The target is a phage head-tail adapter protein.

Target sequence: MMSREVLTERLLEAEIALHKLLTGRSTVSLSHGDSAGNNRSYQYSQASIEQLRTYIIELKSQLGLSTGRRRPVGVRL

Starting nanobody, numbered sequentially like the target: QVQLAESGGGLVQAGGSLRLSCAASGRTDSLDAMGWFRQAPGKERDFVAGISLPFDKDYYADSVKGRFTITRDNYKNTLYLQMDSLKPEDTAVYYCKGWWLNDRTGRIEGVWGQGTLVTVSS

All structures here come from modelling, and every binding effect is predicted from those structures rather than measured.

The first candidate combines A33T in CDR1 with E109Q in CDR3. A33 rests against target L12, while E109 has no consistent contact. Basically, the pair pushes predicted binding nowhere, so the starting design remains the parent, the design on which the next candidate is built. T33 extends to target I16 as well as L12, and Q109 still has no partner. An added contact need not bring a gain.

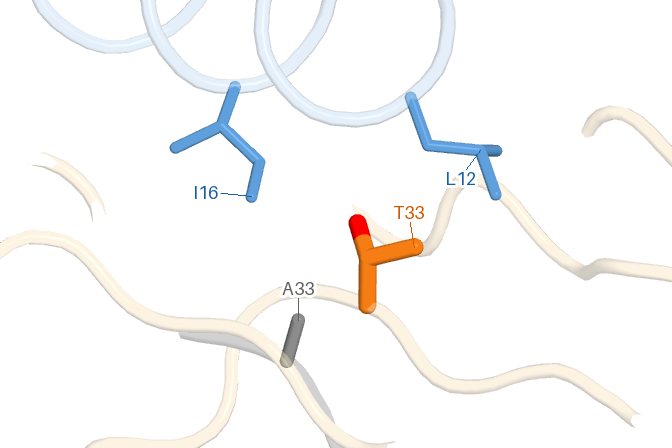
A33T beside target L12 and I16, with the old side chain gray, the new one orange and target residues blue. Dashes in these pictures mark polar contacts in a single prediction; some don't hold up in repeat predictions, and the text doesn't count them.

Next come D32M in CDR1 and K97Y and W99H in CDR3. D32 touches target I16 and forms a salt bridge with K20, K97 pairs with target E9, and W99 lies against target L12 and E13, hydrogen-bonding to the latter. Built from the parent, this variant is predicted to be a far weaker binder and is dropped. It has no reliable modelled pose. Removing the charge pairs while shrinking a large ring is plausibly costly, but the effects cannot be separated.

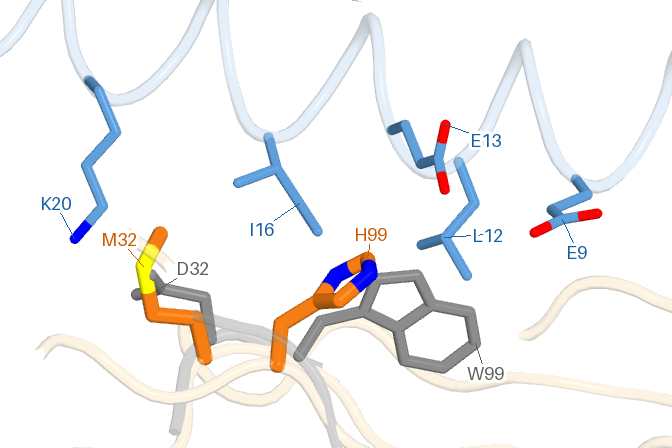
W99H and D32M, laid onto the parent's pose, with target E9, L12, E13, I16 and K20.

Another candidate carries D32N, G50P and L101N. D32 supplies the bridge to target K20, G50 in CDR2 grazes target L12, and L101 in CDR3 nestles against target K20, R25 and V28. The combination is predicted to be unfavorable for binding, and the parent stays. With the pose uncertain, we can only suggest causes: lost charge at 32, lost hydrophobic surface at 101, or backbone strain from proline.

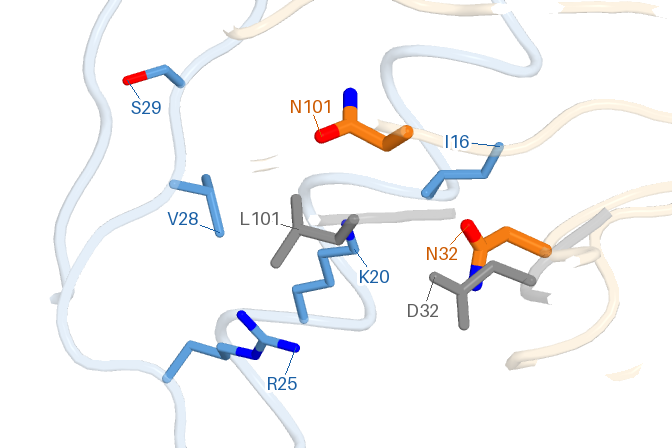
L101N and D32N near target I16, K20, R25, V28 and S29.

D32Y with L101Q changes the aspartate and leucine that both meet target K20. The predicted binding call is greatly weakened relative to the parent, which is retained. Again no dependable pose emerges. Tyrosine cannot supply the negative charge, and glutamine is a polar partner for target V28, so either could contribute.

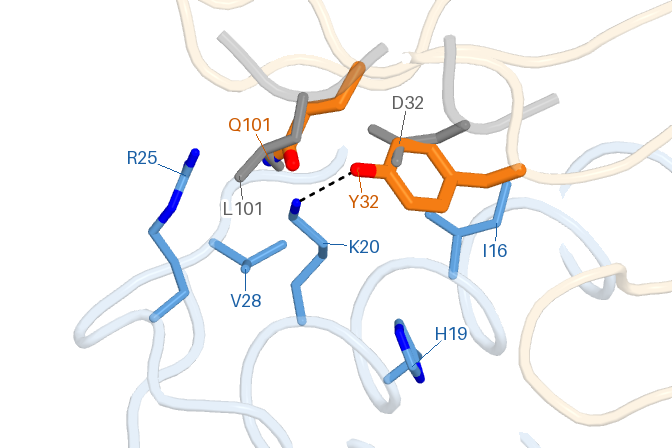
L101Q and D32Y near target I16, H19, K20, R25 and V28.

Now consider K57R and Y59K in CDR2, with R107S in CDR3. K57 forms a salt bridge with target E15, close to the like-charged K60. Y59 covers target L11, L12 and E15 and hydrogen-bonds to E15, while R107 only brushes target S29. Basically, these mutations push predicted binding downward and are discarded. R57 and K59 both pair with E15, K59 also touches target T8, L11 and L12, and S107 stays peripheral. A flexible lysine may cover those leucines less well than a ring does.

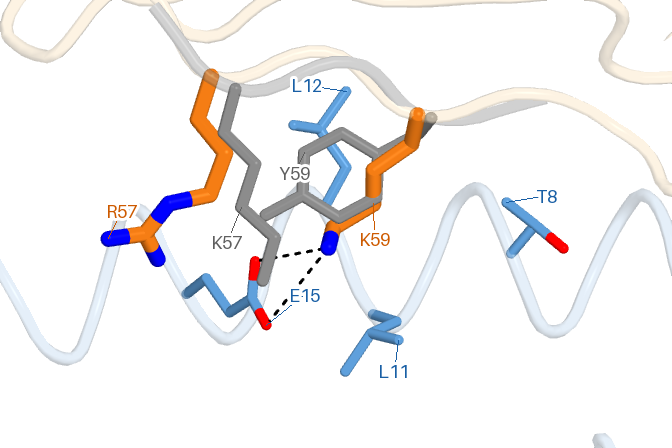
Y59K and K57R with target T8, L11, L12 and E15.

D103Q alters a CDR3 residue that holds target R25 through both a salt bridge and a backbone hydrogen bond. The variant is predicted to bind neither more strongly nor more weakly than the parent, and is not adopted. Q103 keeps the backbone bond and replaces the salt bridge with a neutral hydrogen bond, suggesting that the charge here is dispensable.

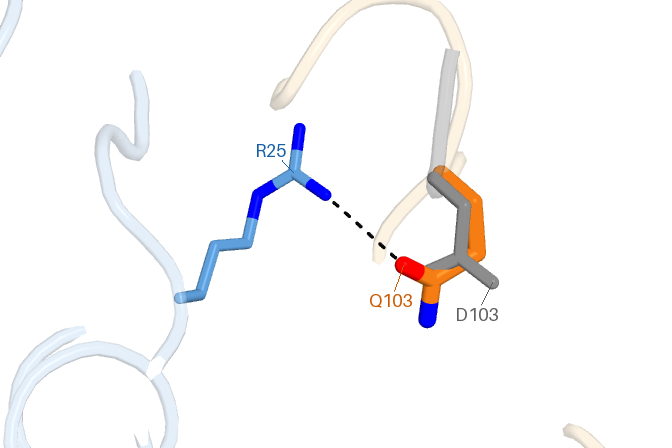
D103Q beside target R25.

The following candidate pairs P54L in CDR2 with D103P. P54 sits against target H19, and D103 engages target R25. Together they are predicted to be favorable for binding, and this becomes the parent. L54 still meets H19, and the neighboring binder residue F55 gains contact with target E15 and I16. P103 gives up the salt bridge but keeps the backbone bond. Freeing one loop from proline and stiffening another with it could each help; neither mutation is tested alone.

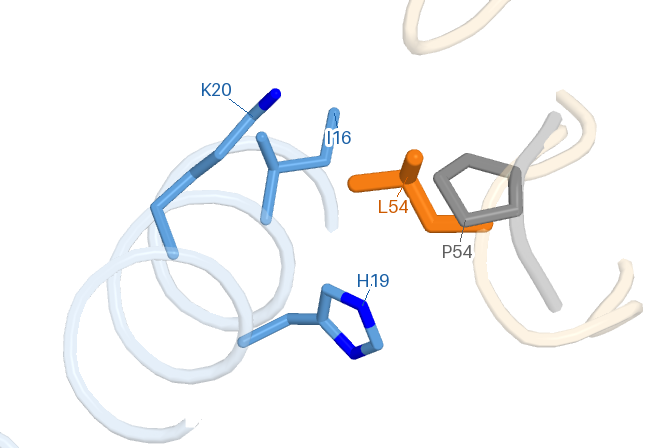
P54L with target I16, H19 and K20.

G50L, W99F and N102P arrive together. G50 lightly touches target L12, W99 contacts and hydrogen-bonds to target E13, and N102 skims target R25. For binding, the prediction is much weakened, so the parent stands. The variant cannot be placed with confidence. Phenylalanine lacks tryptophan's hydrogen-bond donor, although crowding at 50 or a distorted loop at 102 could also be responsible.

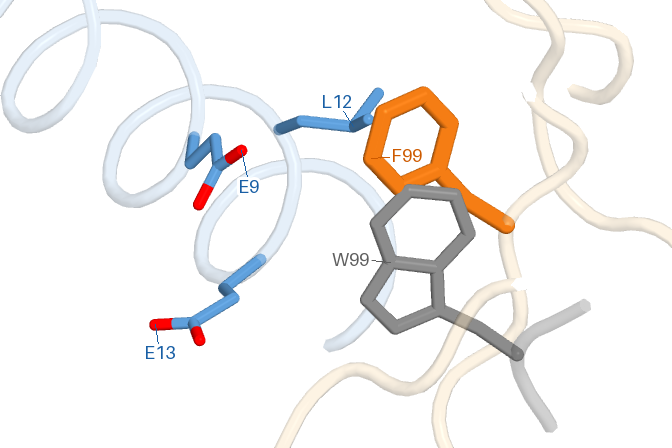
W99F near target E9, L12 and E13.

D32E lengthens by one carbon the side chain that touches target I16 and pairs with K20. Basically, it pushes predicted binding sharply downward and is rejected. E32 preserves both interactions, so local contacts do not explain the loss. Elsewhere, binder F47, F55 and Y59 lose contact with target E9, I16 and E15 respectively, while other contacts appear. The extra length may shift how the nanobody sits.

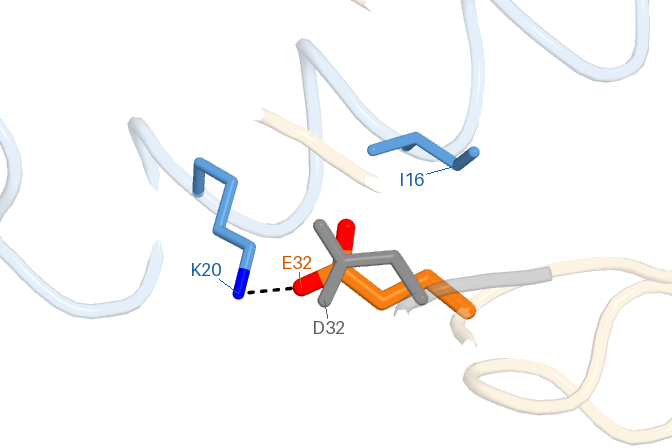
D32E with target I16 and K20.

F55E and Y59R replace the aromatic residues of CDR2. F55 lies across target E15, I16 and H19, and Y59 across target L11, L12 and E15. Made from the parent, this variant is the weaker binder in the prediction and is set aside. E55 retains only a glancing contact with H19. R59 pairs with E15 and touches L11, but loses L12 and approaches the positive target K60. The salt bridge apparently cannot repay the lost aromatic surface.

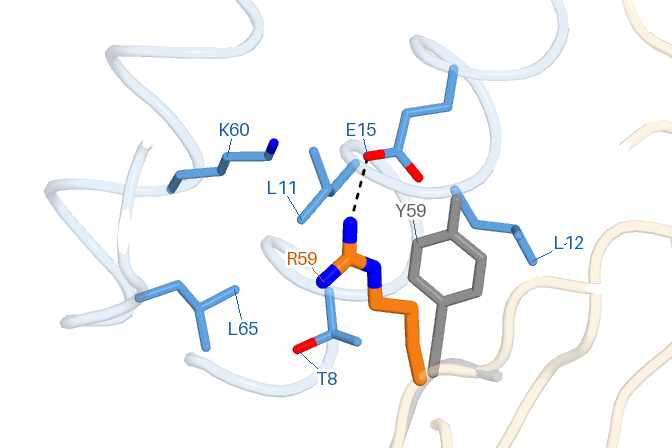
Y59R with target T8, L11, L12, E15, K60 and L65.

The next mutations are L54K, W99R and G106F. L54 touches target H19, W99 bonds to target E13, and G106 in CDR3 makes a backbone-to-backbone hydrogen bond with S29 on a target strand. The set is expected to be highly unfavorable for binding and goes no further. No trustworthy pose is available. Besides the loss of tryptophan, replacing glycine with a bulky residue might disturb the backbone pairing.

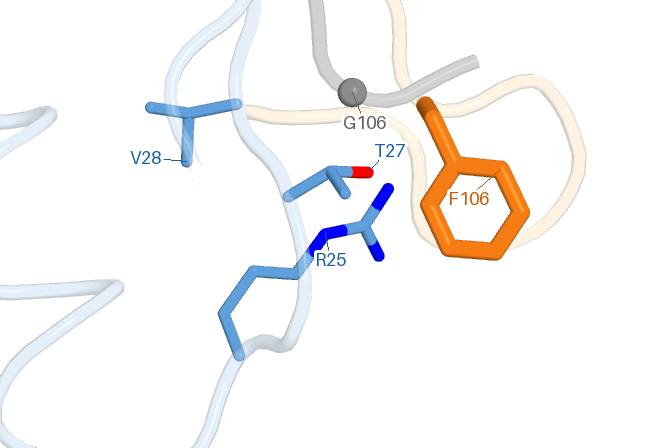
G106F, laid onto the parent's pose, near target R25, T27 and V28.

A33M, L54P and W99Y make another combination. In the parent, A33 is at the fringe of target L12 and I16, L54 meets target H19, and W99 engages target E13. The computed call on binding is far weaker, leaving the parent in place. M33 presses against L12 and I16, and the restored P54 still meets H19, but binder F55 loses target E15 and I16. Y99 bonds to target E9 instead of E13, hinting that tyrosine cannot reproduce tryptophan's geometry, though the other mutations may share the cost.

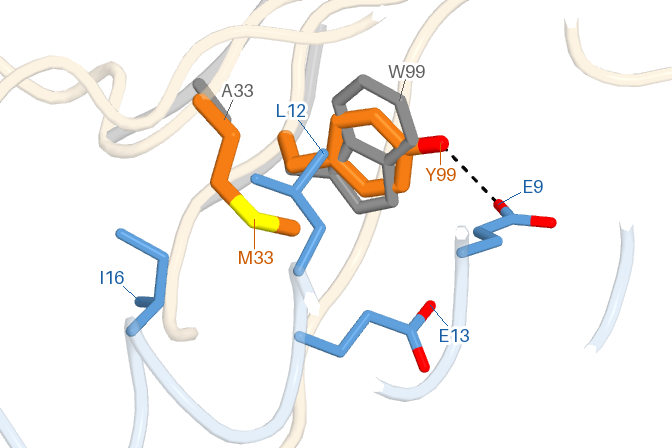
W99Y and A33M with target E9, L12, E13 and I16.

W99R is then combined with R107L. W99 donates its hydrogen bond to target E13, and R107 has only marginal contact with target S29. Basically, the pair drives predicted binding far downward and is not kept. R99 forms salt bridges with target E9 and E13, L107 remains marginal, and binder F47, F55 and Y59 lose some packing. Complementary charge looks attractive, but pairing charges means stripping water from them, and arginine probably fills this space less well than tryptophan.

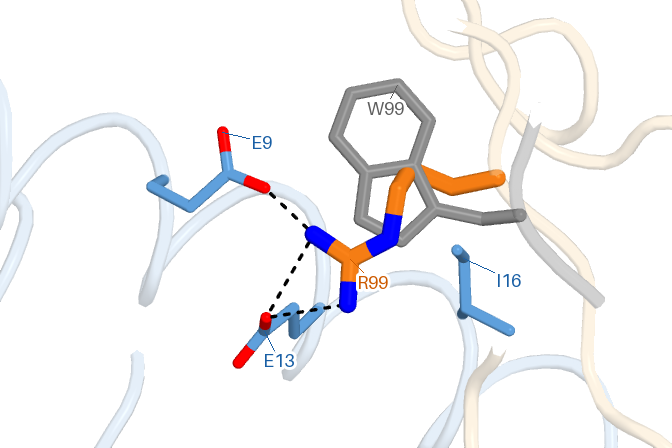
W99R with target E9, E13 and I16.

L101I changes the branching of the side chain lying against target K20, R25 and V28. This variant is predicted to be a stronger binder than its parent and takes its place. I101 keeps K20 and V28, leaves R25, and reaches target I16 and A17. Binder L54 also gains I16, while D32 loses it. As the sole mutation, L101I earns the credit, probably because its shape better fits the hydrophobic patch between the target's helix and strand.

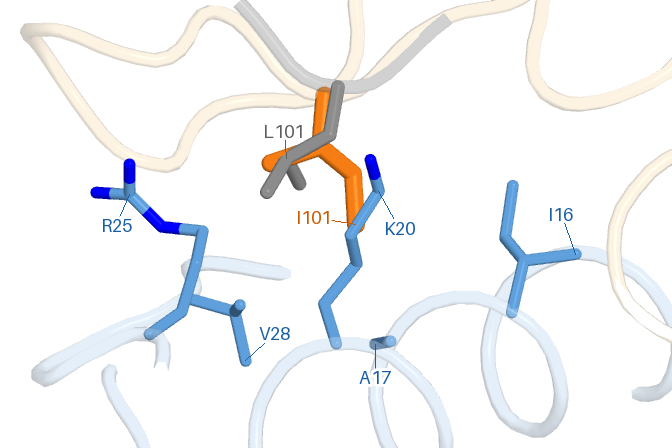
L101I with target I16, A17, K20, R25 and V28.

L53F and L54G in CDR2 are tried with I108L in CDR3. L53 has no lasting target contact, L54 touches target I16, H19 and K20, and I108 touches target E13 and L30. The trio is computed to be favorable for binding and is carried forward as the parent. F53 still has no partner, but G54 makes a backbone hydrogen bond to H19, and binder F55 trades I16 for target L18 and L22. L108 adds I16 and a backbone-to-backbone bond with target S29. Better seating of both loops may outweigh the loss of binder K97's bridge to target E9, although no single mutation can be credited.

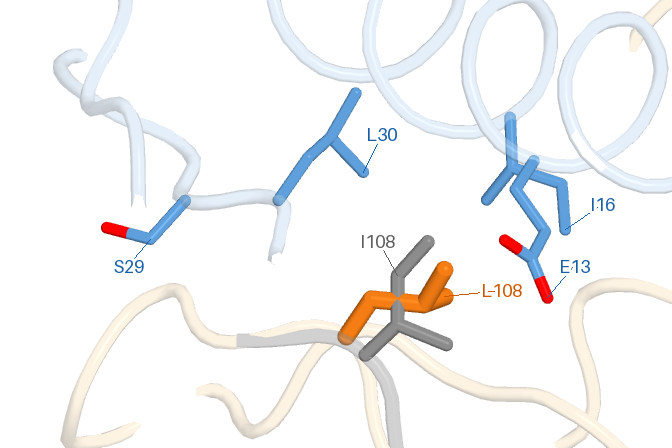
I108L with target E13, I16, S29 and L30.

D32R is paired with I51V in CDR2. D32 again touches target I16 and pairs with K20, while I51 just grazes target L12. Predicted binding is weakened relative to the parent, which remains. V51 makes the same faint contact, but R32 puts a positive charge beside K20. Binder I101 also loses target I16, and P103 its bond to target R25. Repulsion is a likely contributor, though D32E shows that charge is not the whole story here.

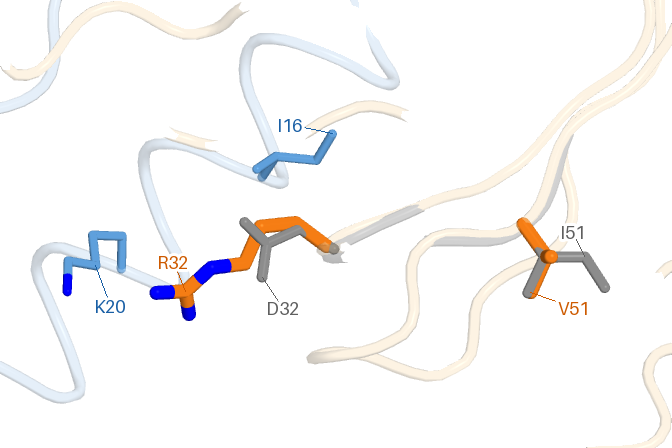
D32R and I51V with target I16 and K20.

T105N changes a CDR3 residue that scarcely reaches target R25. Basically, it leaves predicted binding where it was, and the parent is kept. N105 is just as peripheral, which probably explains why exchanging these small polar side chains matters little.

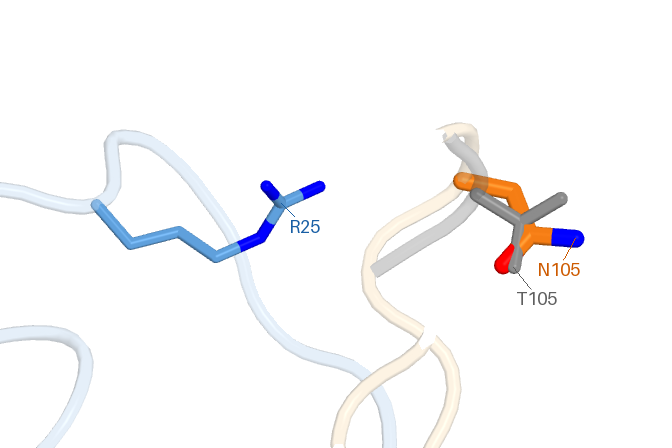
T105N beside target R25.

The best design overall carries L53F, P54G (by way of leucine), L101I, D103P and I108L. It is predicted to bind far better than the starting nanobody, with a confidently modelled interface.

Final sequence: QVQLAESGGGLVQAGGSLRLSCAASGRTDSLDAMGWFRQAPGKERDFVAGISFGFDKDYYADSVKGRFTITRDNYKNTLYLQMDSLKPEDTAVYYCKGWWINPRTGRLEGVWGQGTLVTVSS

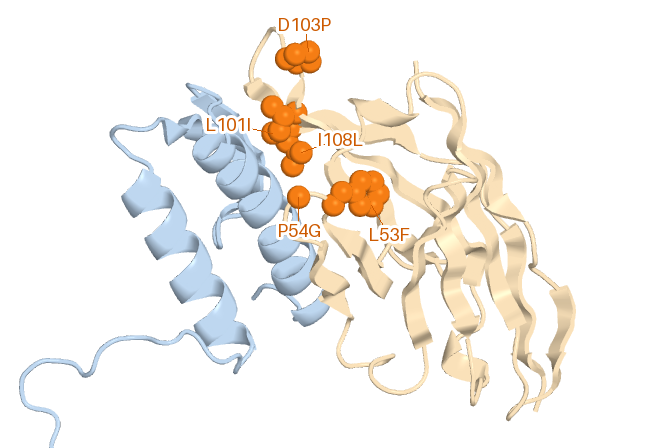
The whole final complex, with the target pale blue, the binder pale orange and side chains that differ from the start as orange spheres.

The predictions favor a binder that covers the target's helical face with well-fitted hydrophobic side chains and precisely placed polar groups. Keep tryptophan at 99, over target L12, E13 and I16, and aspartate at 32, opposite target K20. Every candidate replacing either fares worse, although only D32E does so in isolation. Keep aromatic residues at 55, against target E15, L18, H19 and L22, and at 59, where tyrosine covers target L11 and L12 and shares E15 with binder K57. At 101, isoleucine is preferred to leucine, for a patch formed by target I16, K20 and V28.

The favored design also uses its backbone: G54 bonds to target H19, P103 to target R25, and G106 and L108 to target S29, with the L108 side chain against target E13, I16 and L30. Framework residues F37, D46, F47 and D62 cover the stretch from target R4 to L12, but are never varied, so their preferences are unknown.

The predictions argue against trading aromatic rings for charges, placing polar residues at 101, and lengthening or reversing the charge of D32. They show little to gain from the mild changes tried at 105 and, together, at 33 and 109. Salt bridges from 97 and 103 appear expendable, so on this target shape and backbone pairing seem a better investment than additional charge pairs.